# Reading an Antibody Interface on a PEGA Domain-Containing Protein

The target is a PEGA domain-containing protein from an unclassified member of the Caudoviricetes.

Target sequence: MLLQILPNPGGDPETFDLTFNVTDADGAVEGASVTVDNKTCTTGSAGCCTIKGVAKGEQTVVVSKTGYNDYSSSITVSANDTVSVVLTKG

Starting antibody, heavy and light variable domains, with each chain numbered straight through from its first residue: VH: QVQLQESGPGLVKPSETLSLTCTVSGGSISSGGYHWGWIRQPPGKGLEWIGSIHTGGSTSYNPSLKSRVTISVDTSKNQFSLKMNSMTAADTAVYYCARLQRVIVLSPGSGDSFAAYYWGQGTLVTVSS VL: QSALTQPPSVSGAPGQRVAISCTGSSANIGAGYHVHWYQQLPRTAPKLLIYGNTVRASGVPDRFSGSQSGTSASLVITGLQPEDEADYFCQSDDLSLRALVFGTGTKVTVL

This is the structural model for those sequences.
Amino acid sequence: MLLQILPNPGGDPETFDLTFNVTDADGAVEGASVTVDNKTCTTGSAGCCTIKGVAKGEQTVVVSKTGYNDYSSSITVSANDTVSVVLTKG
Amino acid sequence: QVQLQESGPGLVKPSETLSLTCTVSGGSISSGGYHWGWIRQPPGKGLEWIGSIHTGGSTSYNPSLKSRVTISVDTSKNQFSLKMNSMTAADTAVYYCARLQRVIVLSPGSGDSFAAYYWGQGTLVTVSS
Amino acid sequence: QSALTQPPSVSGAPGQRVAISCTGSSANIGAGYHVHWYQQLPRTAPKLLIYGNTVRASGVPDRFSGSQSGTSASLVITGLQPEDEADYFCQSDDLSLRALVFGTGTKVTVL
Repeated sequence: MLLQILPNPGGDPETFDLTFNVTDADGAVEGASVTVDNKTCTTGSAGCCTIKGVAKGEQTVVVSKTGYNDYSSSITVSANDTVSVVLTKG
Repeated sequence: QVQLQESGPGLVKPSETLSLTCTVSGGSISSGGYHWGWIRQPPGKGLEWIGSIHTGGSTSYNPSLKSRVTISVDTSKNQFSLKMNSMTAADTAVYYCARLQRVIVLSPGSGDSFAAYYWGQGTLVTVSS
Repeated sequence: QSALTQPPSVSGAPGQRVAISCTGSSANIGAGYHVHWYQQLPRTAPKLLIYGNTVRASGVPDRFSGSQSGTSASLVITGLQPEDEADYFCQSDDLSLRALVFGTGTKVTVL
């Protein structure tokens, strides 16, 4: 990740909240299941959902919905973040 | 809807410091884990990323400008700012503020990156004697 | 020397197809960084057009499409309209420069 998020000198929180914005080439993807750190949220009509309390460190993001390729990606979790996820159709 | 607006002087003398402020409305600068950036465009030319600041205060700077640039945030005013020292004629440009967001493509061989989802309207800064 | 190179201009008649290349390197697009595209209408701020190589931003017509292969990316406009006359910039991350980088820009002219 090119843009930096440096640790707090007084100690880092152990967990962070992640908001996901899930889209495909046609726009927002409603009803997608997002799983990170064994926690799941389902995207609403705007294609967004939030997972609270994601453990710091390397995490696997899995996003699935019928008609889309089930791929996963690794992300580094080190702060609260809003993450745009792009899906491709199968 | 988030909106961004640049403010500051339109004229700066050579060797002086540029100071610009971006005011954010329609959303809080301290929420969502976004990066708040400055991008400039010399008249009739392309775009150059200057640097950005994460909601938590961490900064990232273009190495070509880093020695002269400071970006800061004032959450109580919902603003972030650019200071650029030692201005020259080559620094004459339209200066934009922007909100940057992390993008992940869930497909084989892809990495992540940052895109500027929202831009201010820009402010022309001329460096002239 | 620019990290992302675009043709200076392309042109087409209304209804035609134009393509804009964005040629990068192993330090940026070839390292797996996504390509984003911006449209800049005359005397206005840039606007996000395509992100994540292929995804149209909100309100962008489906005649705009993006793709990426190897160290390069492409923006295609089909059914070209007079209002598409603008400057177009690609953008990615670059490991060598340690910066977000923009392409050299392409002026689209509608004949």

Everything below is computational, the structures and the effects on binding alike: each call rests on how a structure prediction model judged the interface, and nothing was measured.

## The light chain's second loop

Round 1 made one edit, light R56->V. Predicted binding was reduced, so the starting design remained the current lead. Light R56 sits in CDR-L2, where its side chain hydrogen-bonded to the backbone of target A25 and formed a salt bridge, a pairing of opposite charges, with target D26. The model could not place V56 reliably against the target. A likely reason is that valine, uncharged and nonpolar, can replace neither interaction beside an acidic residue.

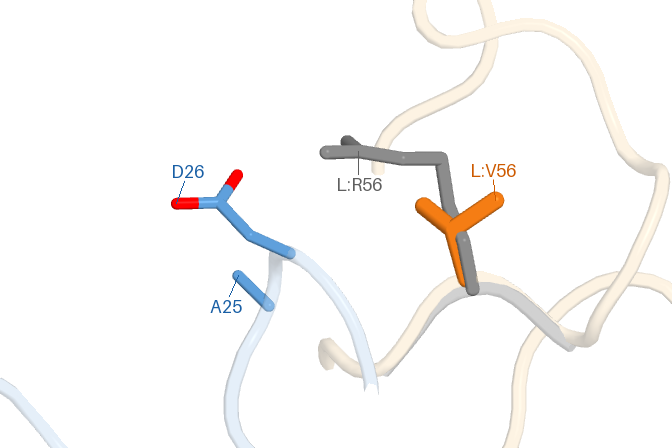
Light R56->V, with the old side chain in gray, the new one in orange, and target residues A25 and D26 in blue. Only one of the repeated predictions is pictured each time, with dashes for its possible hydrogen bonds; a bond that most other predictions lack is treated as absent in the text.

## The heavy chain's third loop and its neighbors

Round 2 made one edit, heavy S107->L. Predicted binding improved, and the edit was carried forward. Heavy S107 lies in CDR-H3, the long loop that runs along the target's strands, and it had made only slight contact with target Y71. In its place, L107 rested against target T88, at the end of a strand. The larger nonpolar side chain probably offered more surface to bury than serine did. The salt bridge between light R56 and target D26 disappeared in the same model, so that bridge was not needed for the gain.

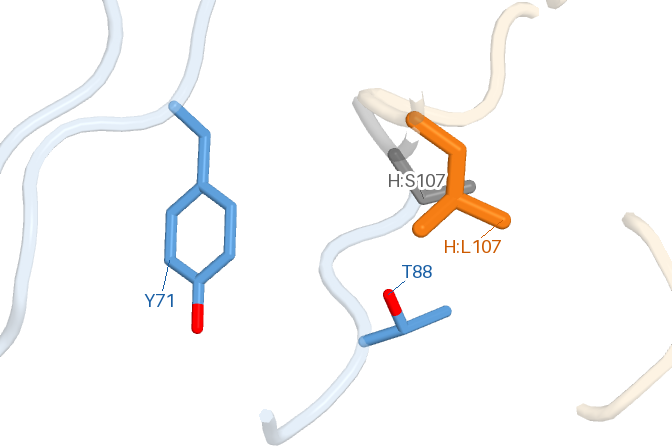
Heavy S107->L, shown with target residues Y71 and T88.

Round 3 combined three edits: heavy D112->Y, light Y51->L and light R56->F. The combination underperformed the current lead in silico by a wide margin and was set aside. Heavy D112, in CDR-H3, had only grazed target M1 and I75. Light Y51, a framework residue next to CDR-L2, had hydrogen-bonded to target T23 and lain against V86, while light R56 still held the backbone of A25. None of the three replacements could be placed with confidence. Leucine and phenylalanine lack the polar groups that made those two hydrogen bonds, which may have contributed, but the round cannot divide the blame among its edits.

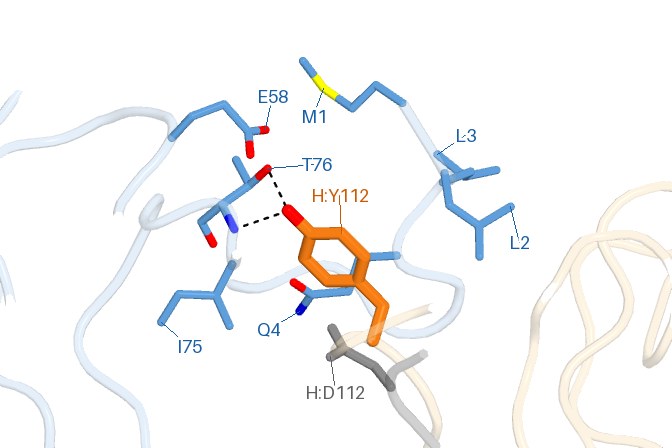
Heavy D112->Y, shown among target residues that include M1, L3 and I75.

Round 4 made one edit, heavy Y117->F. Predicted binding was essentially unchanged, and the current lead stayed in place. Heavy Y117, near the end of CDR-H3, had hydrogen-bonded to target S84. Phenylalanine is tyrosine without the hydroxyl, and F117 kept only a light touch on S84. Two other hydrogen bonds also dropped out, from heavy H54 to the backbone of N80 and from heavy Q101 to S84. With no clear penalty, the bond from Y117 appears to add little to the prediction.

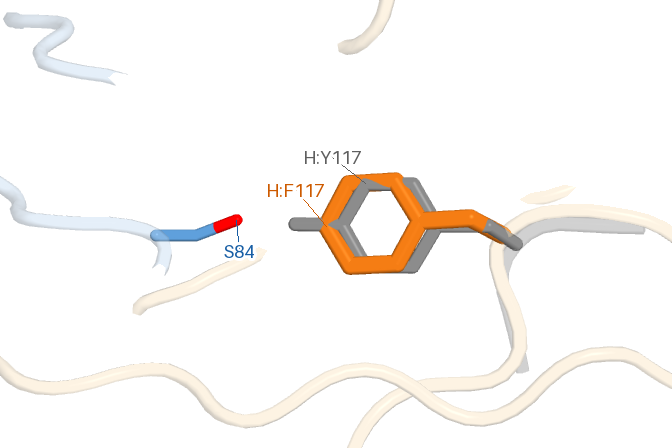
Heavy Y117->F, shown with target residue S84.

Round 5 made one edit, light R98->G. The modelled interaction was about as strong as before, so the edit was not adopted. Light R98, in CDR-L3, had brushed target L2, and G98 made no lasting contact at all. Since there was little contact to lose, it is unsurprising that removing the side chain hardly mattered.

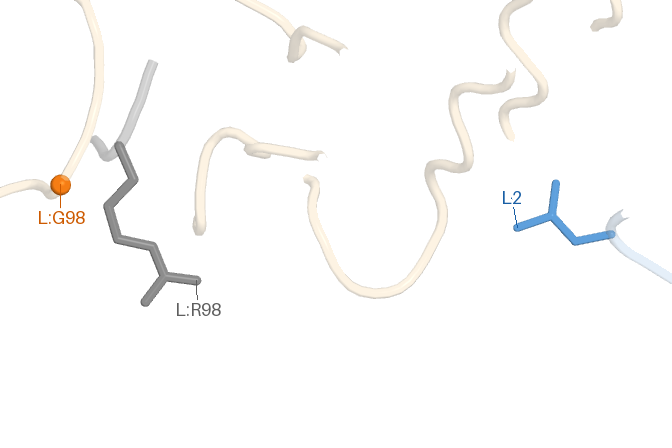
Light R98->G, shown with target residue L2.

## The heavy chain's second loop

Round 6 made one edit, heavy H54->N. It outperformed the current lead in silico and was carried forward. Heavy H54, in CDR-H2, had lain against target I5 and hydrogen-bonded to the backbone of N80. The smaller N54 instead hydrogen-bonded to target S78, in the same polar loop. Elsewhere, heavy H35 gained a hydrogen bond to D81 and heavy P108 settled against Y71, while heavy G32 lost a backbone pairing with T82 and light V55 lost its contact with D24. A compact polar side chain seems to suit this polar stretch of the target.

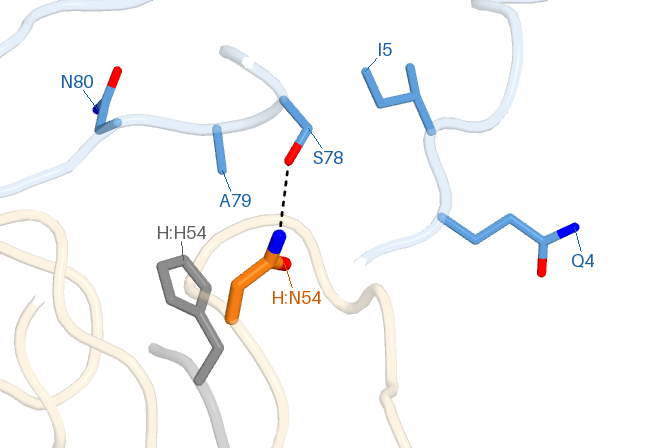
Heavy H54->N, shown with target residues I5, S78, A79 and N80.

Round 7 returned to that position with heavy N54->W. Predicted binding was reduced, and N54 was kept. The large aromatic W54 touched more of the target at this spot, lying against A79 and D81 and hydrogen-bonding to the backbone of N80. Yet contacts vanished elsewhere: heavy H35 lost its bond to D81, heavy R102 its bond to the backbone of T76, and heavy L107 its contact with T88. Tryptophan's bulk may have cost more across the interface than it gained locally.

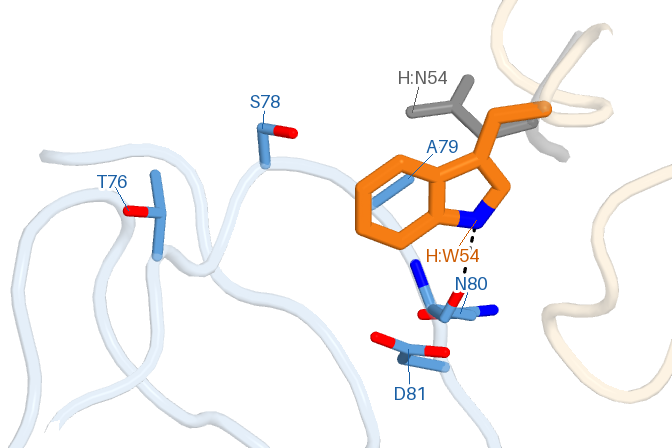
Heavy N54->W, shown with target residues T76, S78, A79, N80 and D81.

## The charged anchor and the buried tip of CDR-H3

Round 8 combined three heavy-chain edits: G33->H, R102->N and L107->E. The modelled interaction became far weaker, and all three were dropped. In the current lead, G33 of CDR-H1 paired backbone to backbone with target T82. R102 of CDR-H3 formed a salt bridge with D81, hydrogen-bonded to the backbone of T76, lay against V83 and paired through its backbone with S84. L107 rested on T88. None of the new residues had a reliable position. Asparagine carries no charge to offer D81, and glutamate puts a charge where a nonpolar side chain had been; either could have hurt, but their effects cannot be separated.

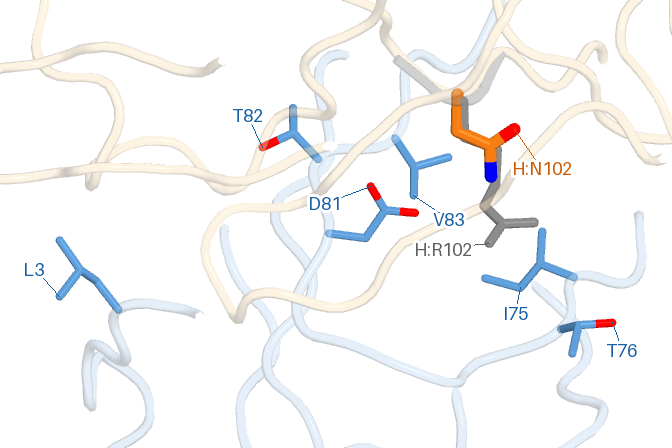
Heavy R102->N, shown with target residues that include T76, D81 and V83.

Round 9 made one edit, heavy L106->M. Predicted binding improved by a large margin, and M106 joined the current lead. L106 was already deeply engaged, touching target V63, Y71, S72, S73, V85 and L87 and pairing through its backbone with V86. M106 kept that pairing and most of those neighbors, exchanging Y71 for V62. L107 shifted from T88 to Y71, and heavy V103 lost its contact with S84. Methionine is nonpolar like leucine but longer and more flexible, which may suit this greasy surface, though such modest changes in contact do not account for the size of the gain.

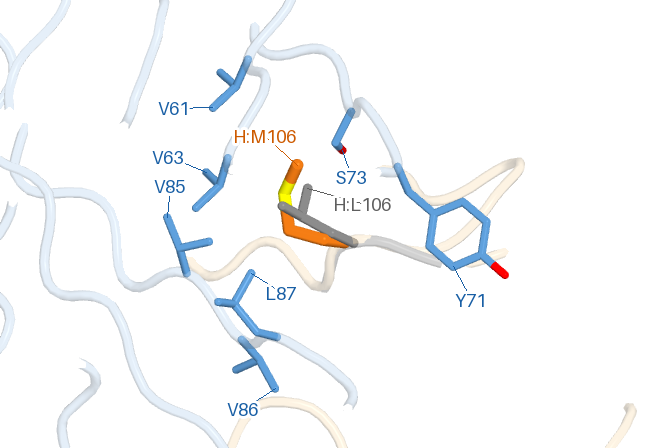
Heavy L106->M, shown with target residues V63, Y71, S73, V85, V86 and L87.

Round 10 made one edit, heavy P108->L. It underperformed the current lead badly in silico, and P108 stayed. Proline had lain against target Y71, and so did leucine, so the direct contact does not explain the drop. Nearby, heavy I104 lost its contact with I75 and L107 its contact with Y71, although V103 regained S84. One possibility is that proline's rigid ring helps hold the loop in shape.

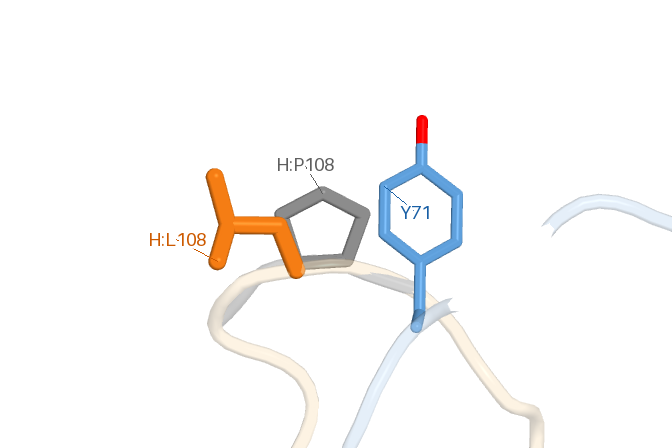
Heavy P108->L, shown with target residue Y71.

Round 11 combined heavy Y34->F, heavy P108->V and light T54->R. Predicted binding fell sharply, and none of the edits was kept. In CDR-H1, F34 still lay against target T82 as Y34 had. V108 made no lasting contact, whereas P108 had rested on Y71. In CDR-L2, T54 had only skimmed A25 and V86, and R54 lay against A25. The wider damage was in CDR-H3: I104 lost its backbone pairing with V86, V105 its contact with V86, and M106 its contact with V62. Losing proline may again have disturbed the loop, but three edits at once leave that unproven.

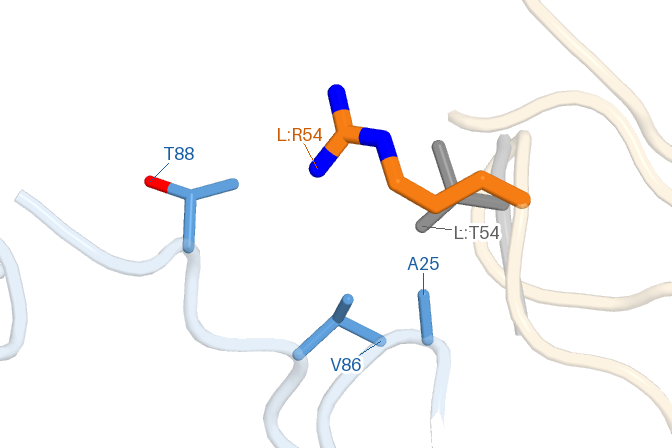
Light T54->R, shown with target residues A25, V86 and T88.

Round 12 made one edit, heavy L107->P. The modelled interaction weakened, and L107 was retained. P107 touched both Y71 and T88, where L107 had touched only Y71. Meanwhile M106 gained V61 and a backbone pairing with T88 but lost V62, I104 lost V61, and P108 came away from Y71. More contact at the edited residue did not help, perhaps because a second rigid proline beside P108 forced its neighbors to shift.

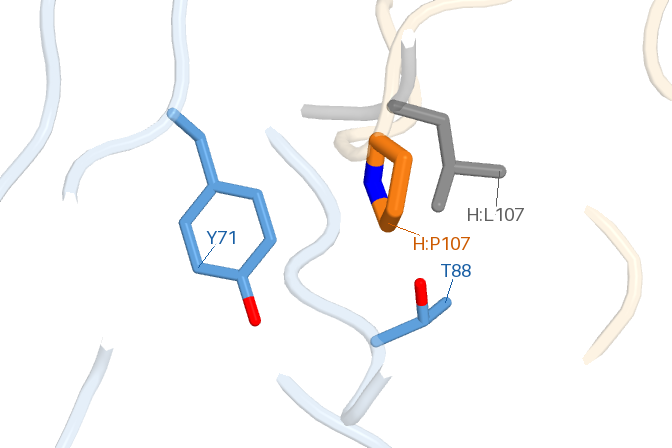
Heavy L107->P, shown with target residues Y71 and T88.

## CDR-L2 and the edges of the interface

Round 13 combined heavy S58->G, light H34->N and light T54->I. Predicted binding improved, and all three edits were carried forward. Heavy position 58, in CDR-H2, and light position 34, in CDR-L1, had no lasting contact with the target before or after. Light T54 had only skimmed A25 and V86, while I54 lay firmly against both. The larger nonpolar side chain is a plausible source of the gain, but no round tested it alone.

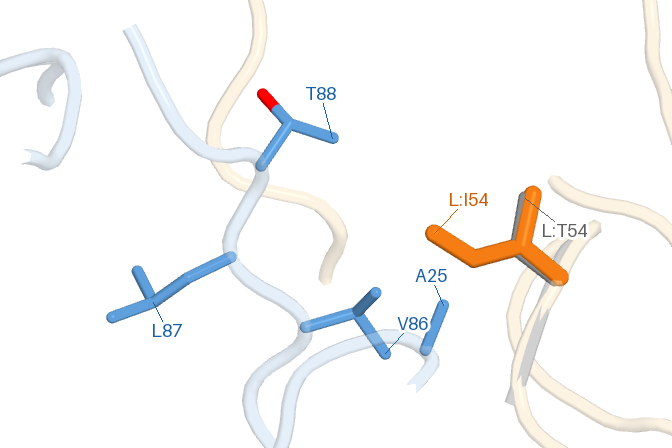
Light T54->I, shown with target residues A25, V86, L87 and T88.

Round 14 made one edit, heavy P108->R. Predicted binding was reduced, and proline was kept once more. R108 still lay against target Y71, and heavy T55 even gained a hydrogen bond to the backbone of N80. As with leucine, keeping the Y71 contact was not enough, which fits the idea that proline's rigidity matters here.

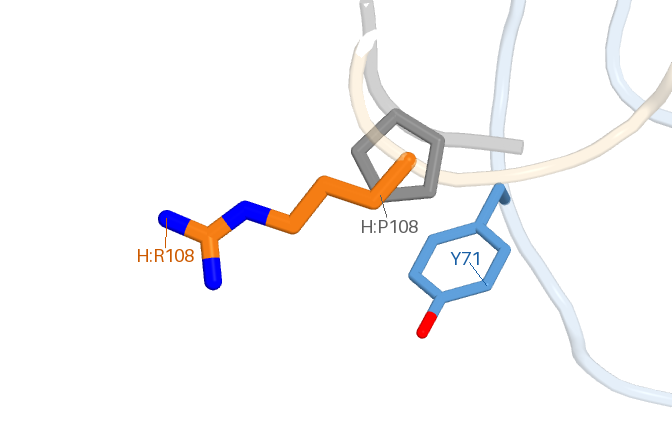
Heavy P108->R, shown with target residue Y71.

Round 15 made one edit, heavy H35->Y. Predicted binding was unchanged to any meaningful degree, so H35 stayed. This CDR-H1 residue had made slight contact with target D81; Y35 both lay against D81 and hydrogen-bonded to it. The contacts do not explain why this brought no benefit, though R102 already engages D81 with a full charge.

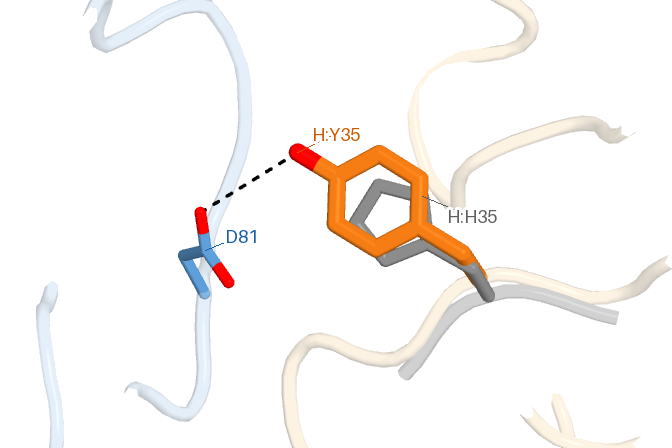
Heavy H35->Y, shown with target residue D81.

## The finished design

The best design overall was the lead left by round 13. It carries heavy H54->N, S58->G, L106->M and S107->L, with light H34->N and T54->I, and its predicted binding is far better than that of the starting antibody.

Final antibody, heavy and light variable domains: VH: QVQLQESGPGLVKPSETLSLTCTVSGGSISSGGYHWGWIRQPPGKGLEWIGSINTGGGTSYNPSLKSRVTISVDTSKNQFSLKMNSMTAADTAVYYCARLQRVIVMLPGSGDSFAAYYWGQGTLVTVSS VL: QSALTQPPSVSGAPGQRVAISCTGSSANIGAGYNVHWYQQLPRTAPKLLIYGNIVRASGVPDRFSGSQSGTSASLVITGLQPEDEADYFCQSDDLSLRALVFGTGTKVTVL

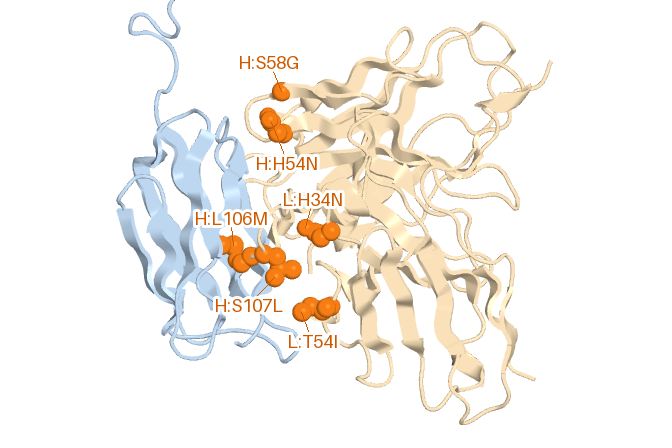
The whole final complex, with the target in pale blue, the binder in pale orange, and the side chains that differ from the start as orange spheres.

## What this target wants from a binder

The predictions favor a CDR-H3 that runs along the target's strands, pairing its backbone with S84 and V86 while nonpolar side chains cover the valine-rich surface. Heavy position 106 is the center of this contact, and there a long, flexible methionine was preferred to leucine. At heavy 107, leucine was favored over serine and proline; glutamate appeared only in a failed combination, so the case against a charge there is weaker. Heavy 108 is best left as proline: leucine and arginine each lowered the prediction alone, and valine did so in company.

Around that core, the target's D81 favors a positive charge, supplied by heavy R102, though its replacement was never tested by itself. The polar loop at S78 to N80 favors a small polar residue at heavy 54, with asparagine ahead of both histidine and tryptophan. In CDR-L2, a nonpolar residue at light 54 looks suited to A25 and V86, with the doubt that comes from a combined round. Light R56 is better not swapped for valine, even though its salt bridge proved dispensable.

The broadest caution is against counting contacts. Several edits kept or added contacts at their own position and still lowered predicted binding, so the predictions favor side chains that fit without disturbing the rest of CDR-H3.